Student: The target is an Ecp2 effector protein domain-containing protein from an unclassified Pseudogymnoascus.

Target sequence: MLYSTLSSLLFAAIASGAAISVPEGTLESKRDGFVGCYNVHNNPDWMKKSEFTRGIDTICDGWRNIVLTPGQVLSRSLPGFVLEDNRDAFFVGSYRNTGAFDHTFDYDYCRQKMGTIRESCSGAHDDTYGGEWHDTVYVTADTNAA

Starting minibinder sequence: MTIIVKPEEVRVYVDSEDFSLGEEHKGKLETLKDGNFERQRIYVEDENGKYVPLKDIVRSLKVYDENGNPLEVDVLFD

Predicted starting complex, target first:
Amino acid sequence: MLYSTLSSLLFAAIASGAAISVPEGTLESKRDGFVGCYNVHNNPDWMKKSEFTRGIDTICDGWRNIVLTPGQVLSRSLPGFVLEDNRDAFFVGSYRNTGAFDHTFDYDYCRQKMGTIRESCSGAHDDTYGGEWHDTVYVTADTNAA
Amino acid sequence: MTIIVKPEEVRVYVDSEDFSLGEEHKGKLETLKDGNFERQRIYVEDENGKYVPLKDIVRSLKVYDENGNPLEVDVLFD
């Protein structure tokens, strides 16, 4: 029974997002990417998922073939969007290489992770208020009233 | 070949380390054209009246022209 080291990970006993050190040695713990949704304490600027998806498609398509050196960020702010309550809005997205090596913009990753944000940060009315995908490639998608 | 377009005077709302989203700043929007795509640089007037480059956007960026019309921007930060 060789799984005790994996099943004994203290990782589960500590809240997500805490600074935690995993044990050293033969035990390996991989941290998958995760979503952080934007602050619901302010009046969130909810957007219908279909409109948010239009923003995702527009942003991710605009960055094809760009090479990002370590630390570089692509950021795009798109007016001409509408919130669920019909206020005019911006759709704002970003894509950052937080890794140690040059990274060619990955179109499928961009759409997938902004899509993950859309779904993870959704409300009860087929809407979303945006958030961040935290991994080696750091992705954000946000909605803001104009 | 990179072509620099004359900077456009703009109004900027940003949520970044140096600037707050809830506060309007004077800015300049410089457009560089490089083959099939265009890159932009944004400079924002600080509290001392100096225009400094916008370095990092964590959450939000809204840009308007002098007449209050919203503008699309597409920026690469180092």

Tutor: All the structures and binding effects we discuss are predicted by computation, not measured in a laboratory.

Student: Is changing the binder's tyrosine 64 to leucine and valine 75 to aspartate predicted to strengthen or weaken binding?

Tutor: It is predicted to weaken it greatly, so the starting design remains the parent, the one we build on. In the parent, Tyr64 rests against target Phe90, and Val75 shares a backbone hydrogen bond with target Ser75. The variant has no reliable placement on the target. Aspartate is a poor strand former and may upset that backbone pairing, though the two substitutions cannot be separated.

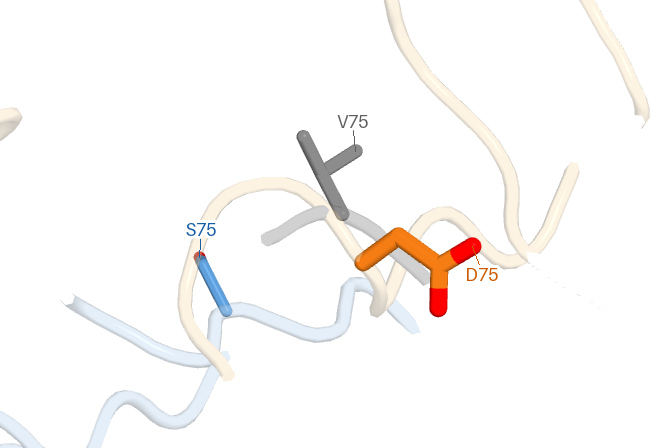
Valine 75 to aspartate near target Ser75, laid onto the parent's pose, with the old side chain gray, the new one orange and the target blue. The close-ups each come from a single predicted structure, whose polar contacts are dashed; the discussion ignores those that don't recur across predictions.

Student: Is the effect of valine 63 to tyrosine on predicted affinity positive, negative, or null?

Tutor: Negative. Val63 only grazes target Phe90, whereas tyrosine lies against target Ser77. Binder Leu61 and Val73 both stop packing on that serine, so the ring seems to crowd out its neighbors. A new hydrogen bond from binder Ser60 to target Asp142 does not make up the difference.

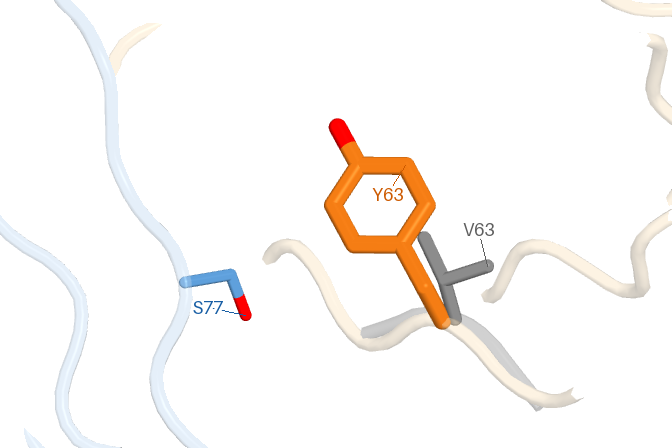
Valine 63 to tyrosine, with target Ser77.

Student: My colleague thinks arginine 59 to glutamine with serine 60 to proline binds more poorly than the parent. Is that the prediction?

Tutor: No, predicted binding is comparable. Both original residues have only glancing contacts. Gln59 hydrogen-bonds to target Tyr38 and Thr140, Pro60 sits against target Asn144, and binder Ile57 settles onto target Ser94. The extra contacts bring no clear gain, and the parent stays.

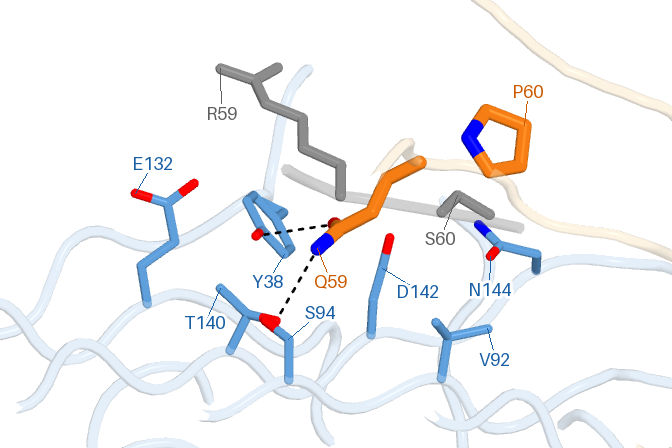
Arginine 59 to glutamine and serine 60 to proline, with target residues including Tyr38, Thr140 and Asn144.

Student: Should leucine 21 to glutamine with valine 75 to tyrosine strengthen or weaken binding?

Tutor: The prediction is weaker binding. Position 21 has no lasting contact with the target in either form. Tyr75 keeps the backbone bond to target Ser75 and adds packing and another hydrogen bond there, while binder Leu61 gains a backbone bond to target Asn144. These contacts do not explain the decline.

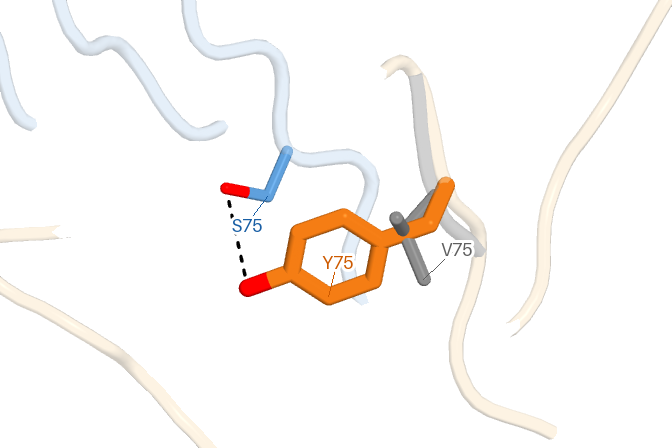
Valine 75 to tyrosine, with target Ser75.

Student: What is the effect of leucine 61 to glutamine with aspartate 74 to tyrosine: positive, negative, or null?

Tutor: Negative for computed affinity. Gln61 retains the backbone bond to target Ser77 but loses leucine's packing. Tyr74 still leans on target Arg76 but lacks aspartate's hydrogen bond to target Trp63, and the binder shifts position. Either loss could matter.

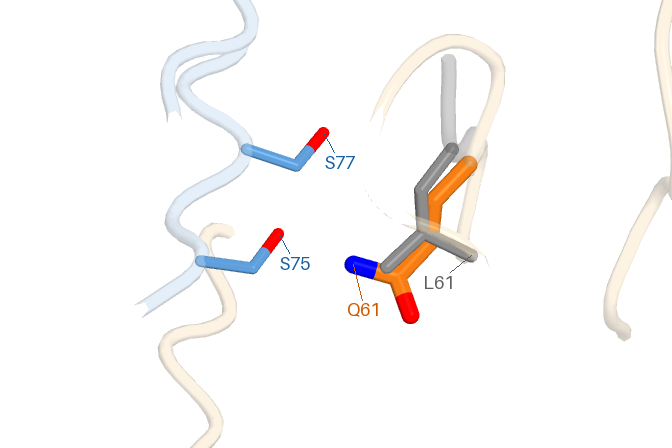
Leucine 61 to glutamine, with target Ser75 and Ser77.

Student: Is my colleague correct to expect poorer binding from arginine 59 to aspartate with tyrosine 64 to lysine?

Tutor: No, modelled binding is about the same, and the parent is kept. Asp59 sits near the like charges of target Glu132 and Asp142, but gains a backbone bond to target Asn144. Lys64 merely brushes target Phe90 and Ala146. The ring at 64 therefore looks dispensable, which casts more suspicion on Asp75 in the first design.

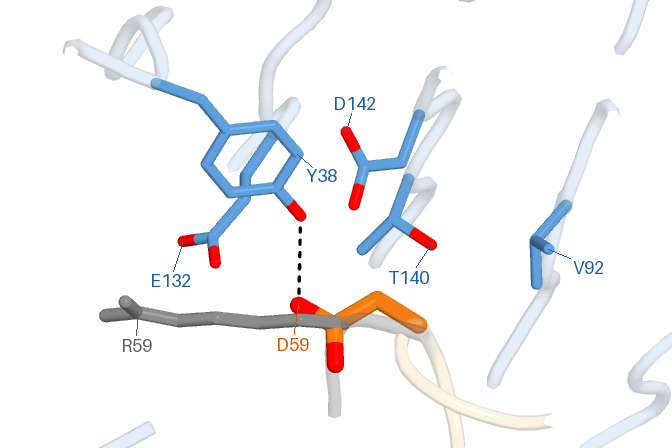
Arginine 59 to aspartate, with target residues including Glu132 and Asp142.

Student: Does arginine 59 to alanine with glutamate 72 to tyrosine strengthen or weaken predicted binding?

Tutor: It weakens it. Ala59, like the arginine, hardly reaches the target. Tyr72 preserves the packing on target Leu78 and Pro79, but trades a salt bridge with target Arg76 for a hydrogen bond and packing. Although binder Asp74 picks up a bridge to that arginine, the result suggests a negative charge at 72 is useful.

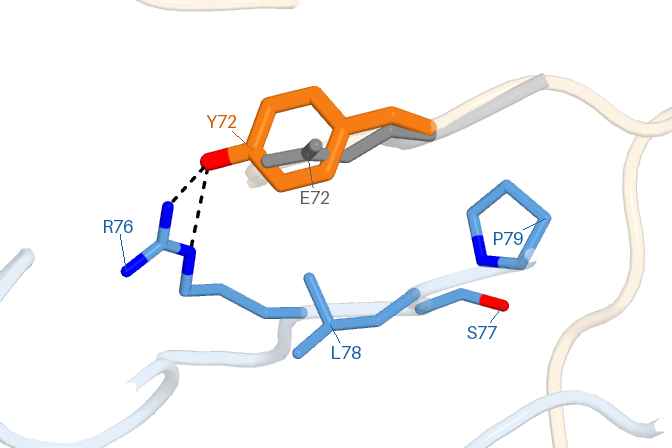
Glutamate 72 to tyrosine, with target Arg76, Leu78 and Pro79.

Student: Is the effect of isoleucine 57 to glutamine with valine 75 to leucine positive, negative, or null?

Tutor: Positive for predicted affinity, and this design becomes the parent. Ile57, in a loop, only skims target Ser75 and Ser94. Gln57 nestles against the target's Val73, Ser94, Arg96 and Tyr138, hydrogen-bonding to Ser94 and the Tyr138 backbone. Its amide can both donate and accept hydrogen bonds, which suits this partly polar patch. Leu75 keeps the backbone bond to target Ser75. The contacts point to glutamine, but this design cannot apportion the credit.

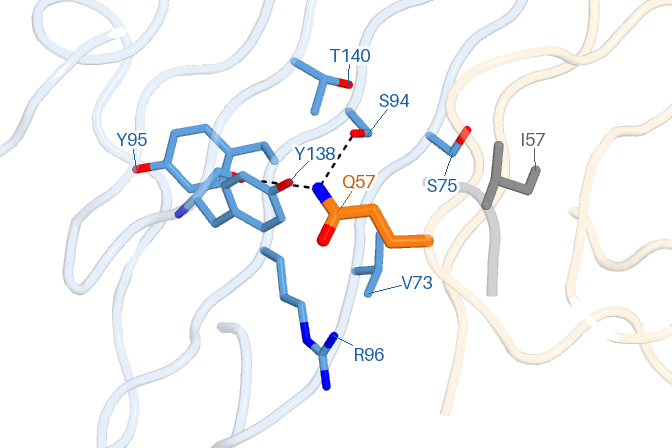
Isoleucine 57 to glutamine, with target residues including Val73, Ser94, Arg96 and Tyr138.

Student: My colleague expects glutamine 57 to asparagine to bind more poorly than this parent. Do you agree?

Tutor: Yes, that matches the prediction. Asn57 holds none of glutamine's contacts, and packing and a salt bridge between binder Asp56 and target Arg96 do not compensate. Asparagine carries the same amide on a chain one carbon shorter, so reach appears to matter.

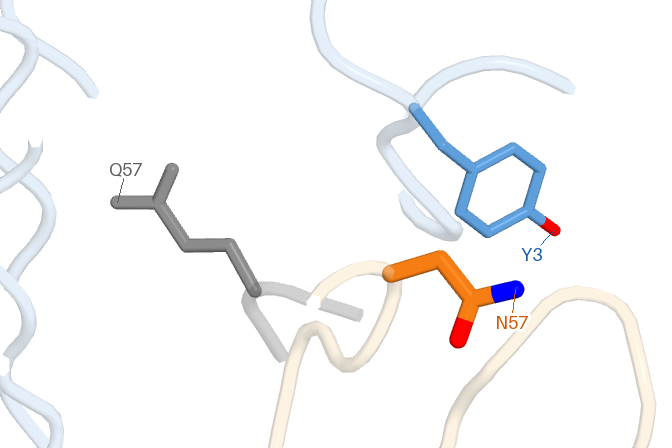
Glutamine 57 to asparagine, with the parent laid onto the new pose and target Tyr3 drawn.

Student: Is leucine 75 to phenylalanine with leucine 76 to tryptophan expected to strengthen or weaken binding?

Tutor: It is expected to weaken it. Phe75 keeps the backbone bond to target Ser75 and packs there, while Trp76 adds target Ile66 to the existing contact with target Leu74. However, binder Phe77 loses its packing on target Ser75. Three consecutive aromatic residues may be too bulky for this strand.

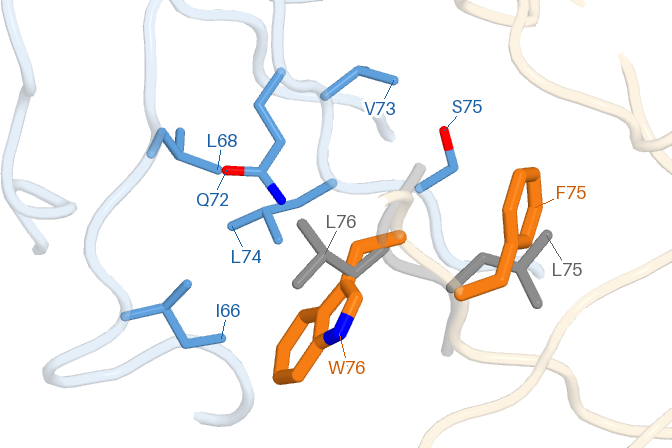
Leucine 75 to phenylalanine and leucine 76 to tryptophan, with target residues including Ile66, Leu74 and Ser75.

Student: And glutamate 72 to aspartate: positive, negative, or null?

Tutor: Positive for computed affinity, so Asp72 is carried forward. Both acids form a salt bridge with target Arg76 and rest on target Leu78 and Pro79, so the contacts alone do not explain the gain. Perhaps the shorter chain gives up less freedom of movement in making the same bridge.

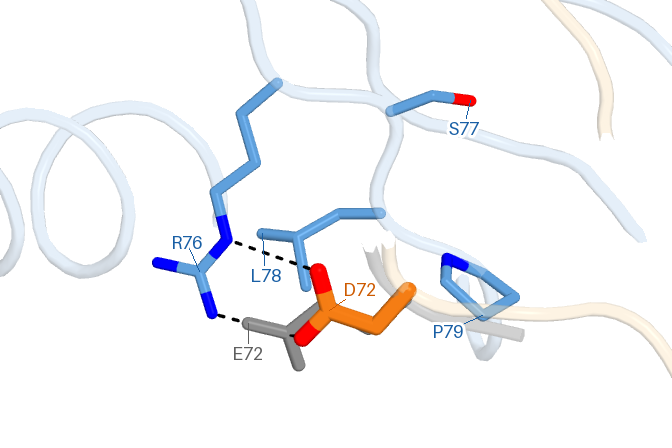
Glutamate 72 to aspartate, with target Arg76, Leu78 and Pro79.

Student: On this parent, does valine 63 to tyrosine give poorer binding, as my colleague thinks?

Tutor: Yes, predicted binding falls. Tyrosine again swaps a faint contact with target Phe90 for packing on target Ser77. This time binder Gln57 loses its packing on target Val73 and Ser94 and its hydrogen bond to that serine, while binder Asp56 bridges to target Arg96. In both parents, the ring seems to fit only at other residues' expense.

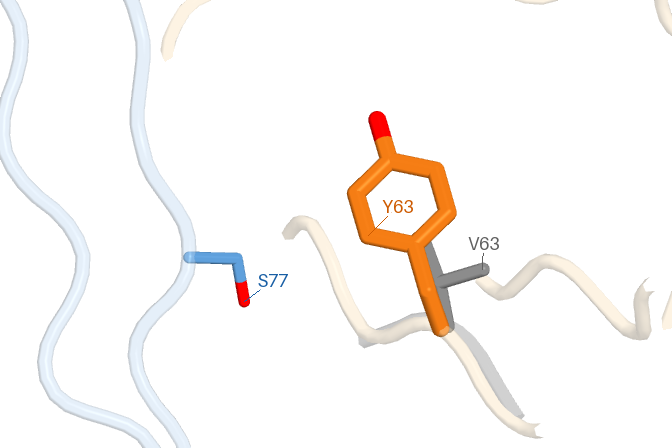
Valine 63 to tyrosine, beside target Ser77.

Student: Is lysine 62 to tryptophan predicted to strengthen or weaken binding?

Tutor: To weaken it. Tryptophan still covers target Phe90 and Asn144, but lacks lysine's hydrogen bond to the backbone of target Ala145. Binder Gln57 and Asp56 undergo the same exchange of contacts as in the previous design. A rigid ring here may unsettle the loop that carries them.

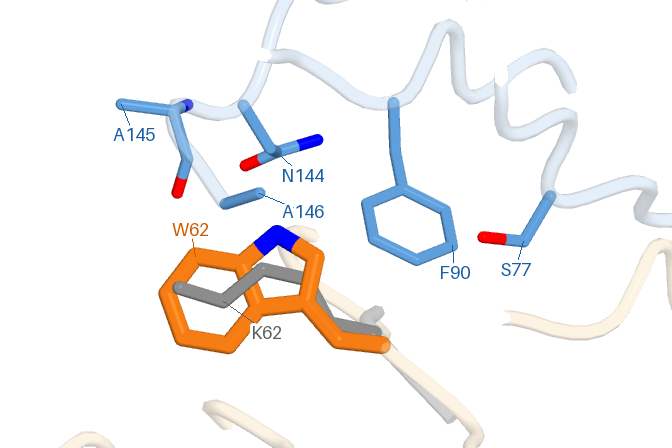
Lysine 62 to tryptophan, with target residues including Phe90, Asn144 and Ala145.

Student: Is the effect of valine 63 to isoleucine with leucine 75 to lysine positive, negative, or null?

Tutor: Strongly negative in the prediction, with no convincing bound arrangement. In the parent, Val63 lightly touches target Phe90, while Leu75 both pairs with and packs against target Ser75. As with aspartate earlier, a charge at 75 is a plausible cause, but Ile63 may contribute.

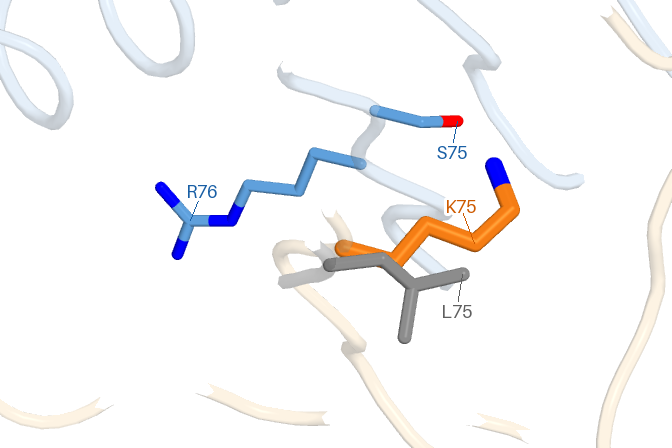
Leucine 75 to lysine, laid onto the parent's pose, with target Ser75 and Arg76.

Student: My colleague thinks glutamine 57 to tryptophan with leucine 61 to lysine binds more poorly. What is your opinion?

Tutor: Yes, modelled binding is far poorer. No trustworthy complex emerges, so the new contacts are unknown. Tryptophan may not fit where glutamine bonds to target Ser94 and Tyr138, and lysine brings a charge where leucine packs against target Ser77. Either could be responsible.

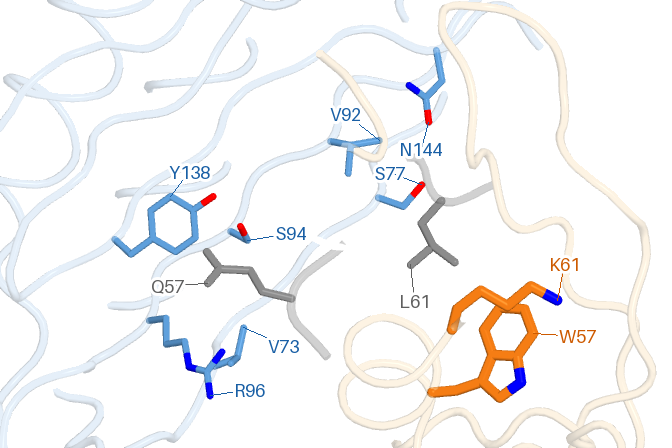
Glutamine 57 to tryptophan and leucine 61 to lysine, laid onto the parent's pose, with target residues including Ser77, Ser94 and Tyr138.

Student: Should isoleucine 42 to leucine with lysine 62 to arginine strengthen or weaken binding?

Tutor: It is predicted to strengthen it, and both substitutions enter the parent. Neither residue at 42 has a steady target contact. Arg62 gives up the bond to target Ala145, but keeps the packing on target Phe90 and Asn144 and extends it to Ala146. Its flat, charged tip on a flexible chain may suit this end of the target, although an effect of Leu42 within the binder remains possible.

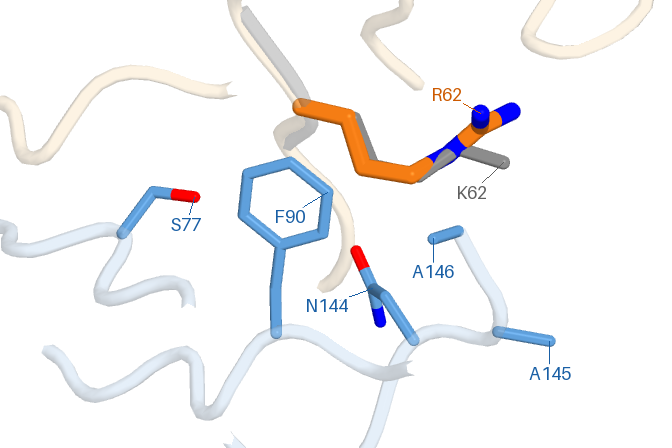
Lysine 62 to arginine, with target residues including Phe90, Asn144 and Ala146.

Student: Is arginine 62 to tyrosine positive, negative, or null for predicted affinity?

Tutor: Strongly negative. Tyrosine still packs against target Phe90 and Asn144, even hydrogen-bonding to the latter, but loses target Ala146. Binder Gln57 also loses its packing on target Val73 and Ser94 and its bond to the target's Tyr138 backbone. As with tryptophan, an aromatic residue at 62 appears to disturb contacts beyond its own.

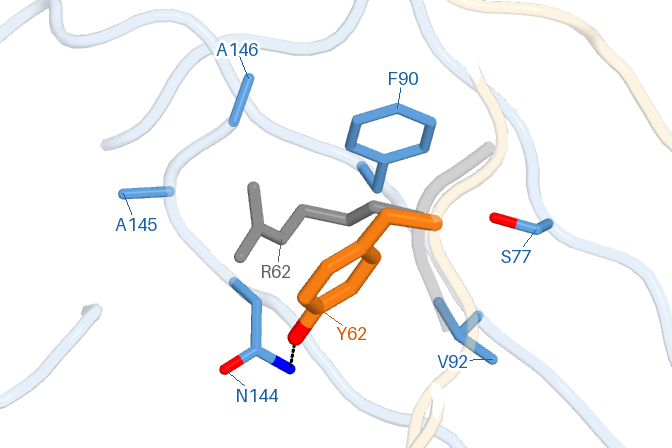
Arginine 62 to tyrosine, with target residues including Phe90, Asn144 and Ala146.

Student: Does arginine 59 to tryptophan with leucine 76 to alanine bind more poorly, as my colleague suspects?

Tutor: No, computed binding is comparable, and the parent stays. In this parent, Arg59 lies against target Tyr38 and forms a salt bridge with target Asp142; Trp59 instead hydrogen-bonds to target Glu132 and Tyr138. Ala76 loses leucine's contacts with target Gln72 and Leu74, and binder Gln57 loses much of its packing but keeps its hydrogen bonds. Meanwhile, binder Ser60 bonds to target Asn144 and binder Phe77 reaches target Leu74. Gains and losses may cancel.

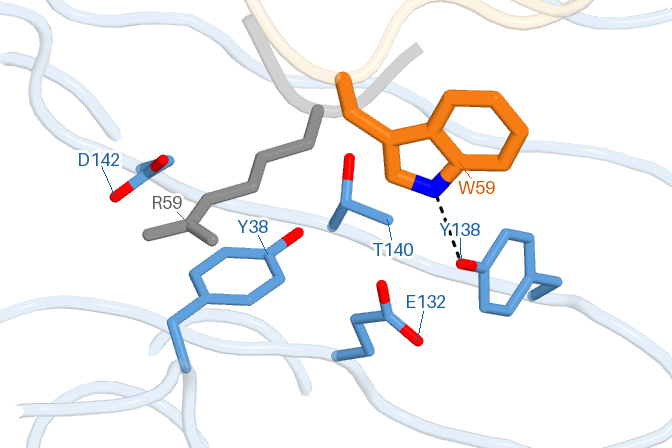
Arginine 59 to tryptophan, with target residues including Tyr38, Glu132, Tyr138 and Asp142.

Student: Is leucine 75 to valine with aspartate 78 to arginine predicted to strengthen or weaken binding?

Tutor: To weaken it greatly. Val75 makes the same contacts with target Ser75 as leucine. Arg78 loses aspartate's hydrogen bond to target Gln72 and only grazes target Gly71, while binder Asp72 slips off target Leu78. Arginine is the likelier cause, though it is not tested alone.

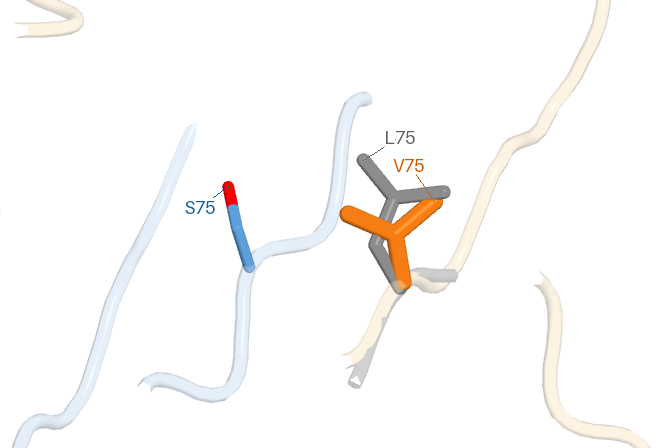
Leucine 75 to valine, with target Ser75.

Student: Which design is best overall?

Tutor: The one combining isoleucine 42 to leucine, isoleucine 57 to glutamine, lysine 62 to arginine, glutamate 72 to aspartate and valine 75 to leucine. Its predicted binding is far better than the starting design's, and its interface is modelled with confidence.

Final sequence: MTIIVKPEEVRVYVDSEDFSLGEEHKGKLETLKDGNFERQRLYVEDENGKYVPLKDQVRSLRVYDENGNPLDVDLLFD

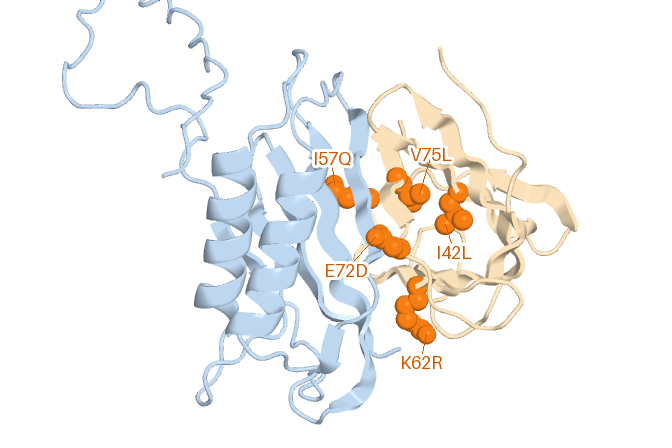
The whole final complex, with the target pale blue, the binder pale orange and side chains that differ from the start as orange spheres.

Student: What does this target want from a binder?

Tutor: The predictions favor strand pairing, with binder Val73, Leu75 and Phe77 bonded through their backbones to target Ser77, Ser75 and Val73, respectively. Acids accompany that strand: binder Asp72, preferred over glutamate, and Asp74 bridge to target Arg76, while binder Asp78 bonds to target Gln72. They also favor a glutamine at 57 that reaches target Ser94 and Tyr138, a leucine at 61 against target Ser77, and a long, flexible, positive residue at 62 across target Phe90 and Asn144. Binder positions 59, 60, 64 and 76 appear more forgiving.

The predictions argue against aromatic residues at 62 or 63 and a shorter amide at 57. With less certainty, because those substitutions come in pairs, they also discourage charged or aromatic residues at 75, polar residues at 61, tryptophan at 57, and giving up the acids at 72, 74 and 78.